# Editing a minibinder against a bacterial N-acetyltransferase domain-containing protein

The target is a bacterial N-acetyltransferase domain-containing protein.

Target sequence: MRRRRFDGFAKAYKREVLNMYAFDLRNKMGVIAPGMAVNVSAHEKPVEARILHKSTAEERVARGEKIFVAYYQKNPIAYLFASTGDCWIGEIEDWLVIDPDEIYLYDAFTSPEYRGRGIYPLLINRAAGYFRNRSYRYTMIFATGSNTESIRGIEKCGFKCYEIVHYRNFLGWKSWHFIVGERHVGSRLSNEN

Starting binder: MEDLIIIHFFIDVISKGGKPSKEKQQEILRDLRKLRKDLVKYVFEKKEDGESLQVEITFKVLF

Here is the predicted structure of the unmutated complex.
């Protein structure tokens, strides 16, 4: 079993900035066309794929989560998960609370040799389309403020930033500062200097 | 250029006398997350036409 956290002084201070994005599923969805023939399938049951740990897939599906897998020539090359329930966000050491009409996309992975080819935005777009057809209102995803590639992929799908979170943990003293705008109108947000 | 109204909520959580259990800590944080969503929703539901609103929420937590 892998431990995710160490209790050393080297980890006594943490600072993170997250950008939270949403797509209003009542809006028109764009088309994402990657530079290669990729098939995306939605899985409501645990899927076997070499890039995906079996116990992770089983555990998350048991919670009602869906798995989106991208295939190239029948080989699984990327995935992401979709949750209808509250989800832990380790970067800010906090839970994302999910309303009944919301979907949270997370834990995207693309095999290294297939990165930079539009597969990540394709997965996001296909997942959003899946839930659009199932009476959901919002699909949500986050990226750290420094992750320009993830941000670019998210924005390519037409997602809008509705919230910025500044997180600090200093020797167990935790603070969260949320800057929140209107989700469905693409509200402007002020950043700290 | 629009006028901007910023409504900022500050919430301090302080434990005195002892550190609560990890289960209790997570319960409190979950409740704060729900409160945050409700405050945001309440403020934006009261928005009038032509207003530009931003909500800020700061939680400071020492268990």
């Amino acid at each position: 079993m892998r431990r995710r956290r160490f209790d050393g002084f080297a980890k006594a201070y943490k600072r993170e900035v997250l950008n939270m994005y949403a797509f209003d599923l009542r809006n028109k969805m764009g088309v994402i066309a990657p530079g290669m023939a990729v098939n995306v399938s939605a899985h409501e049951k645990p899927v076997e794929a070499r890039i995906l740990h079996k116990s992770t897939a089983e555990e998350r599906v048991a919670r009602g989560e869906k798995i989106f897998v991208a295939y190239y020539q029948k080989n699984p090359i990327a995935y992401l998960f979709a949750s209808t329930g509250d989800c832990w966000i380790g970067e800010i050491e906090d839970w994302l609370v999910i309303d009944p009409d919301e979907i949270y996309l997370y834990d995207a992975f693309t095999s290294p040799e297939y990165r930079g080819r539009g597969i990540y935005p394709l997965l996001i777009n296909r997942a959003a389309g899946y839930f659009r057809n199932r009476s959901y209102r919002y699909t949500m995803i986050f990226a750290t403020g420094s992750n320009t590639e993830s941000i670019r992929g998210i924005e390519k799908c037409g997602f809008k930033c509705y919230e910025i979170v500044h997180y600090r943990n200093f020797l167990g003293w935790k603070s969260w500062h949320f800057i929140v705008g209107e989700r469905h109108v693409g509200s402007r947000l002020s950043n700290e200097n | 250029m629009e006028d901007l109204i910023i409504i900022h909520f500050f919430i301090d959580v302080i434990s005195k006398g002892g550190k609560p259990s990890k289960e209790k800590q997570q319960e409190i944080l979950r409740d704060l997350r729900k409160l945050r969503k409700d405050l945001v929703k309440y403020v934006f539901e009261k928005k009038e036409d032509g207003e530009s609103l931003q909500v800020e929420i700061t939680f400071k937590v020492l268990f």

All structures and outcomes here are computed predictions, untested by experiment.

## Round 1: V to S at position 55, E to W at position 56

In the binder's second strand, V55 makes a backbone hydrogen bond with target V180, while E56 hydrogen-bonds to target H177 and rests against I179. The edits are predicted to be very harmful.

The binder shifts, and neither new residue keeps a steady contact. Serine may favor the strand less, or tryptophan may fit poorly. The starting design remains the template.

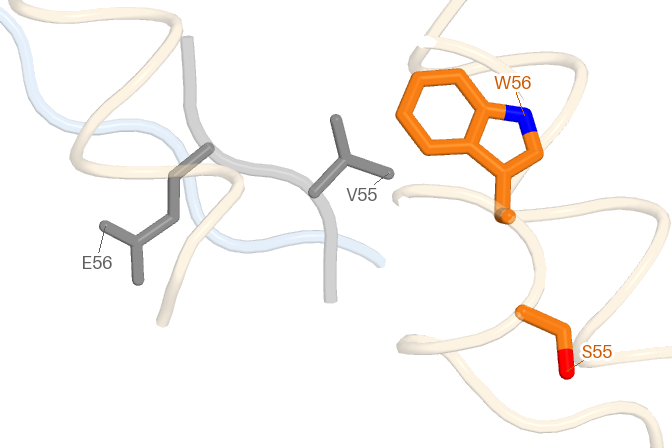
E to W at position 56 and V to S at position 55, with old side chains gray, new ones orange and target residues, in views that include them, blue. Each close-up shows one of several predicted models, with close polar atoms joined by dashes; some don't hold up in repeat predictions, and the text doesn't count them.

## Round 2: K to W at position 37, K to N at position 47

K37, in the binder's helix, forms a salt bridge with target D99, and K47, in a loop, touches target E182. By the model, this variant is far less likely to bind.

It has no reliable placement. Removing positive charges beside acidic target residues is a plausible cause.

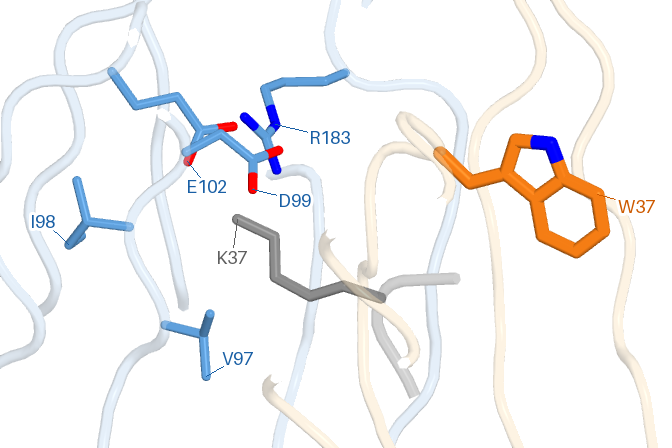
K to W at position 37, with target V97, D99 and E102.

## Round 3: K to R at position 41

The binder's helical K41 has no steady partner on the target. Arginine here is predicted to impair binding.

R41 forms salt bridges with target D99, D101 and E102, but approaches the positive R137. The binder moves, separating its L29 from target W176 and its F44 from target G181 and E182. The new bridges apparently fail to repay these costs.

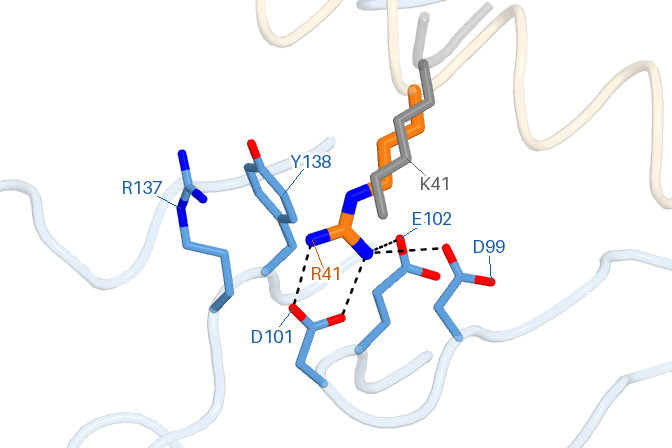
K to R at position 41, with target D99, D101, E102 and R137.

## Round 4: F to Y at position 44, I to N at position 57

The binder's helical F44 lies against target G181 and E182, and its strand residue I57 pairs with and packs against target F178. Together, the edits are predicted to impair binding severely.

The model cannot place the binder with confidence. Both edits add polarity, which may disturb packing, but their effects cannot be separated.

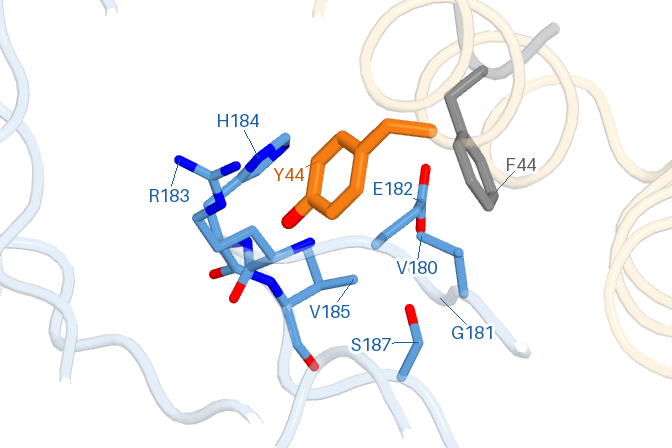
F to Y at position 44, with target V180, G181 and E182.

## Round 5: F to V at position 59

On the binder's strand, F59 bonds to the backbone of target W176 and leans on F178. The edit is predicted to be helpful, and it joins the template.

V59 keeps the backbone bond and now packs against target W176. Valine favors strands, and it may fit beside the target's aromatic rings more easily than another rigid ring does.

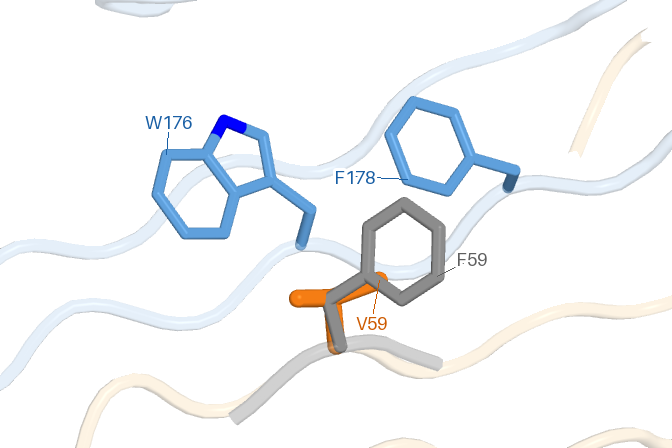
F to V at position 59, with target W176 and F178.

## Round 6: Q to K at position 26, R to E at position 33

In the binder's helix, Q26 touches target W88 and hydrogen-bonds through its backbone to W95. Binder R33 contacts target W95 and V97 and forms a salt bridge with E163. The model makes this variant more likely to bind, and both edits carry forward.

K26 keeps the same contacts, while E33 sits against target W95 and the like-charged D94. Those contacts do not explain the gain, although a new salt bridge from binder K41 to target D99 may contribute.

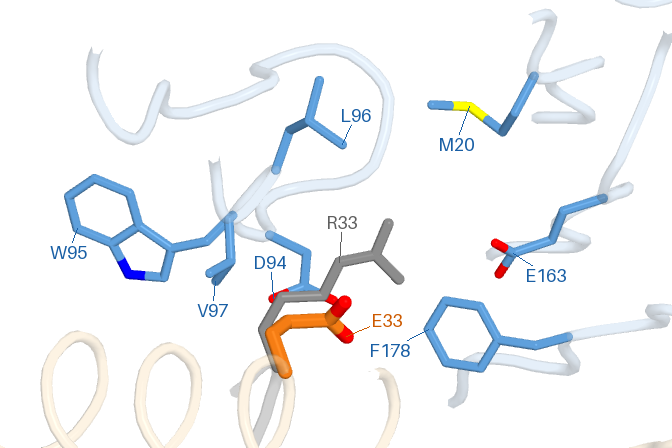
R to E at position 33, with target D94, W95, V97 and E163.

## Round 7: V to W at position 40, K to Y at position 47

The binder's helical V40 grazes target V180, and its K47 now forms a salt bridge with target E182. This pair is predicted to be very harmful.

No dependable complex emerges. Tryptophan may be too bulky here, and tyrosine cannot replace the lysine's charge.

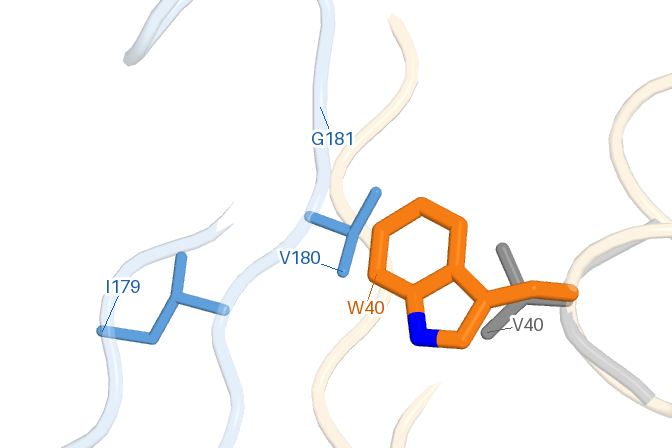
V to W at position 40, with target I179, V180 and G181.

## Round 8: F to I at position 44, V to M at position 59

Binder F44 rests on target V180 and G181, and binder V59 on target W176. The edits are predicted to be harmless but bring no gain, so the template stays.

I44 only brushes target H184 and V185, whereas M59 keeps the backbone bond and reaches both target W176 and F178. Added packing along the strand may offset a loss at the helix.

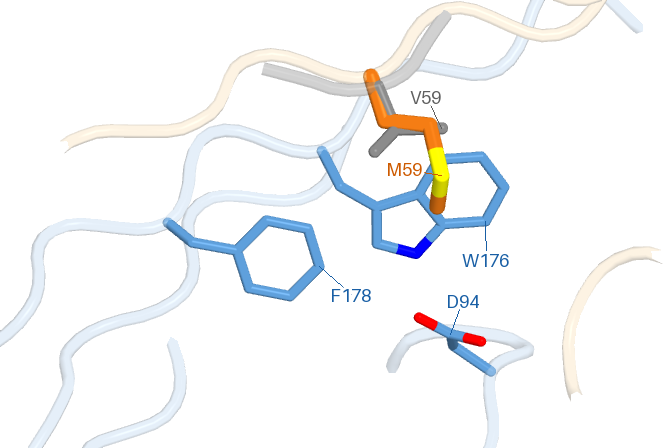
V to M at position 59, with target D94, W176 and F178.

## Round 9: I to T at position 57, V to L at position 61

Along the binder's strand, I57 pairs with target F178, while V61 pairs with target K174 and touches W176. The combination is predicted to improve binding and becomes the template.

T57 preserves the contacts of isoleucine, perhaps because it shares that branched, strand-favoring shape. The longer L61 adds packing against target K174. That could explain the gain, but neither edit is tested alone.

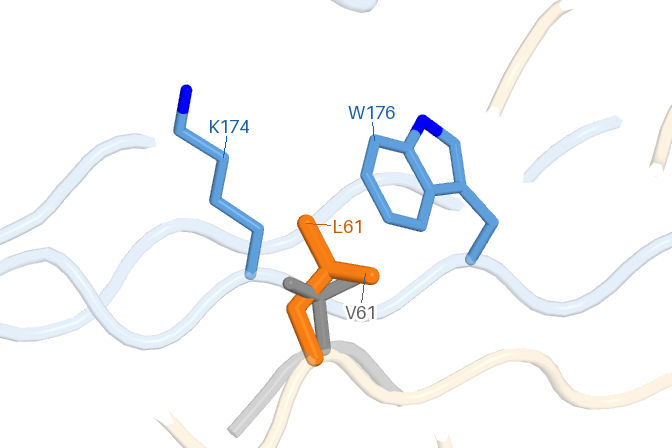
V to L at position 61, with target K174 and W176.

## Round 10: F to Y at position 44, L to D at position 61

Binder F44 covers target V180 through E182, and binder L61 lies against target K174 and W176. Binding becomes much less likely, by the model.

The binder's position is uncertain. Aspartate is a poor strand former and lacks leucine's nonpolar surface, which may matter. Tyrosine, also present in round 4, could share the blame.

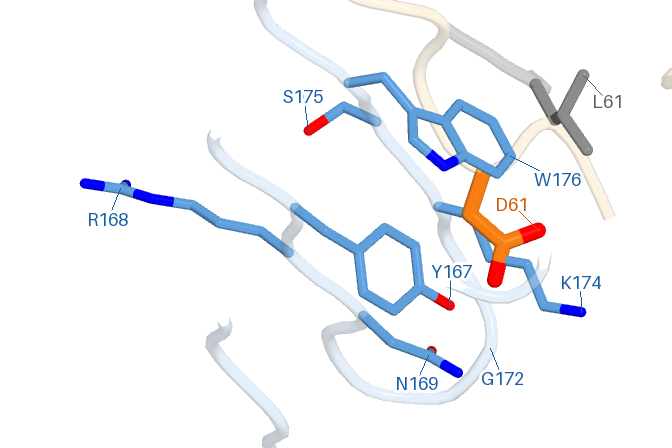
L to D at position 61, with target K174, S175 and W176.

## Round 11: R to Y at position 30

From the binder's helix, R30 forms a salt bridge with target D86 and touches W95. The edit is predicted to be neutral and is not kept.

Y30 hydrogen-bonds to target D86 and lies against W95 and V97, apparently an even trade for the salt bridge.

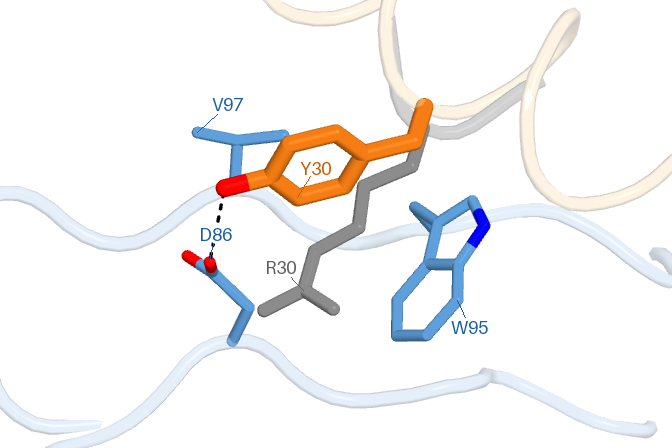
R to Y at position 30, with target D86, W95 and V97.

## Round 12: R to Q at position 36, K to R at position 47

The binder's helical R36 bridges to target E163 and rests on F178, while its K47 bridges to target E182. The edits are predicted to impair binding sharply.

The model finds no convincing arrangement. Since position 47 stays positive, the lost charge at 36 is the likelier cause, though this is unproven.

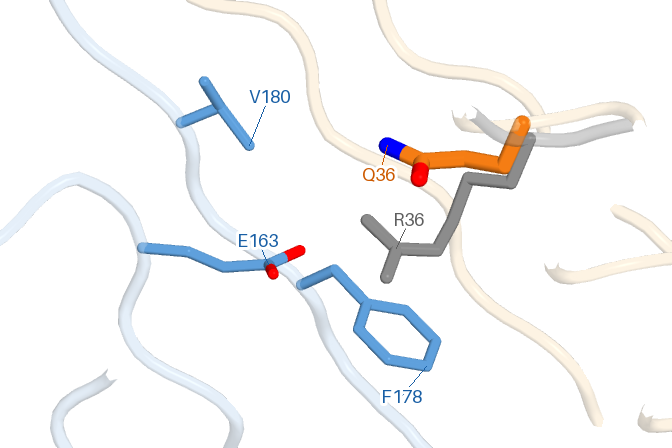
R to Q at position 36, with target E163, F178 and V180.

## Round 13: Q to W at position 54

Q54, in the binder's strand, touches target I179 and hydrogen-bonds to R188. By the model, the variant is about as likely to bind, and the template is unchanged.

W54 loses the hydrogen bond but spreads over target I179 and G181, which may compensate.

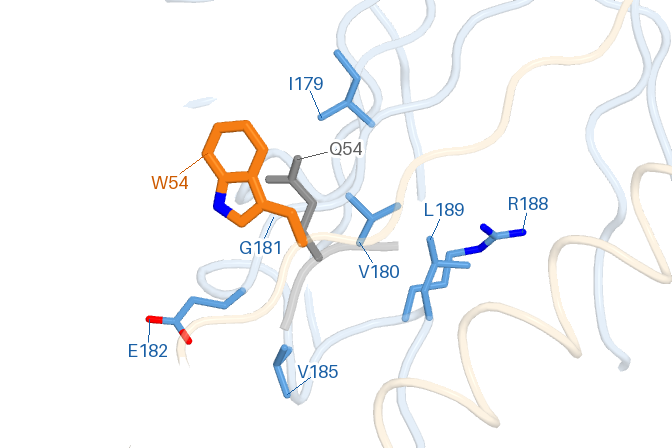
Q to W at position 54, with target I179, G181 and R188.

## Round 14: E to L at position 51, K to D at position 60

The binder's loop residue E51 just reaches target E182, and its strand residue K60 skims target K174 and S175. Changing both is predicted to be very harmful.

No trustworthy pose results, and such light contacts do not explain why. The edits might disturb the binder's own loop or strand.

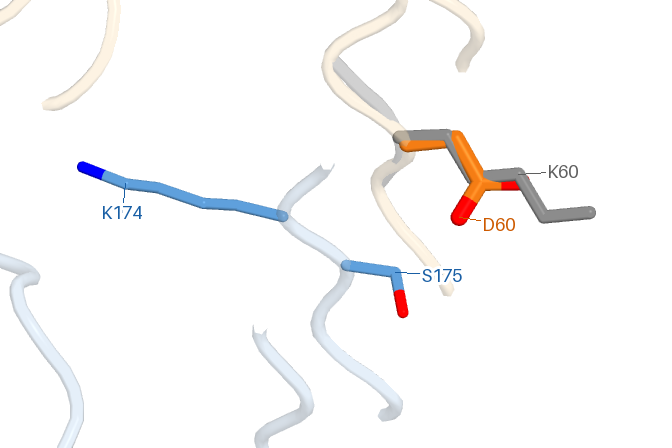
K to D at position 60, with target K174 and S175.

## Round 15: K to R at position 60

Binder K60 has only glancing contact with target K174 and S175. The swap is predicted to make little difference, so lysine stays.

R60 touches the same residues just as lightly, and its similar charge and length probably preserve the lysine's role.

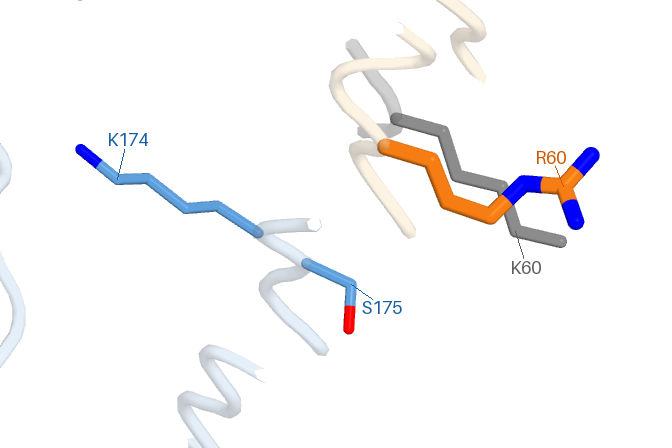
K to R at position 60, with target K174 and S175.

## Round 16: V to W at position 40, V to M at position 59

Binder V40 sits against target V180, and binder V59 against target W176. The model rates this variant far less likely to bind.

It cannot be positioned reliably. Methionine is tolerated in round 8, while tryptophan also features in the setback of round 7, so crowding at position 40 is the stronger suspect.

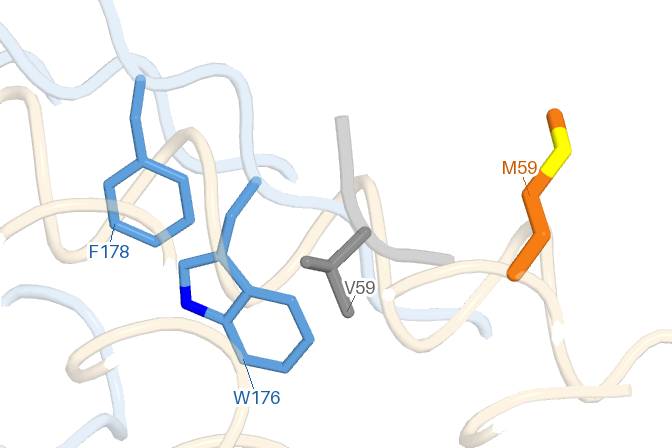
V to M at position 59, with target W176 and F178.

## What this target wants from a binder

The best design is the template from round 9, which carries K26, E33, T57, V59 and L61. It has a confidently predicted interface and, by the model, is far more likely to bind than the start.

Final binder: MEDLIIIHFFIDVISKGGKPSKEKQKEILRDLEKLRKDLVKYVFEKKEDGESLQVETTVKLLF

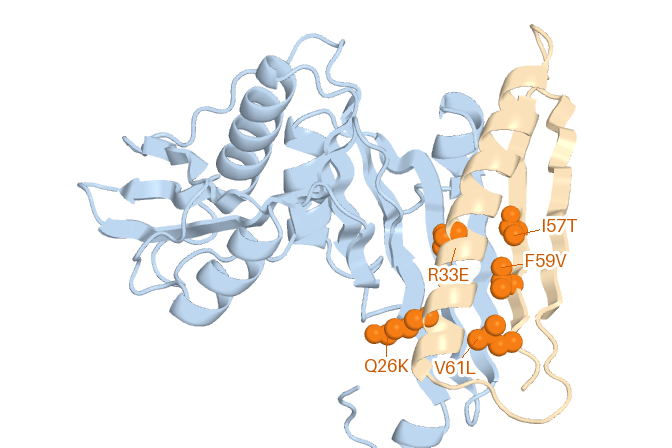
The final complex, with the target pale blue, the binder pale orange and side chains that differ from the start as orange spheres.

The predictions favor a binder strand whose positions 55, 57, 59 and 61 pair backbone to backbone with target V180, F178, W176 and K174. Moderately sized, uncharged side chains suit it: valine at 55 and 59, and threonine at 57 together with leucine at 61.

Beside the strand, the favored design keeps positive residues at 36, 37 and 47, facing target E163, D99 and E182. A compact V40 and a nonpolar F44 cover target V180, while K26 and E33, helpful as a pair, meet the patch around target W95. Binder positions 30 and 54 tolerate aromatic rings.

The predictions argue against arginine at 41. They also caution against tryptophan at 40 or 56, tyrosine at 44, removing those positive charges, and putting serine, asparagine or aspartate into the strand, although these warnings all rest on paired edits.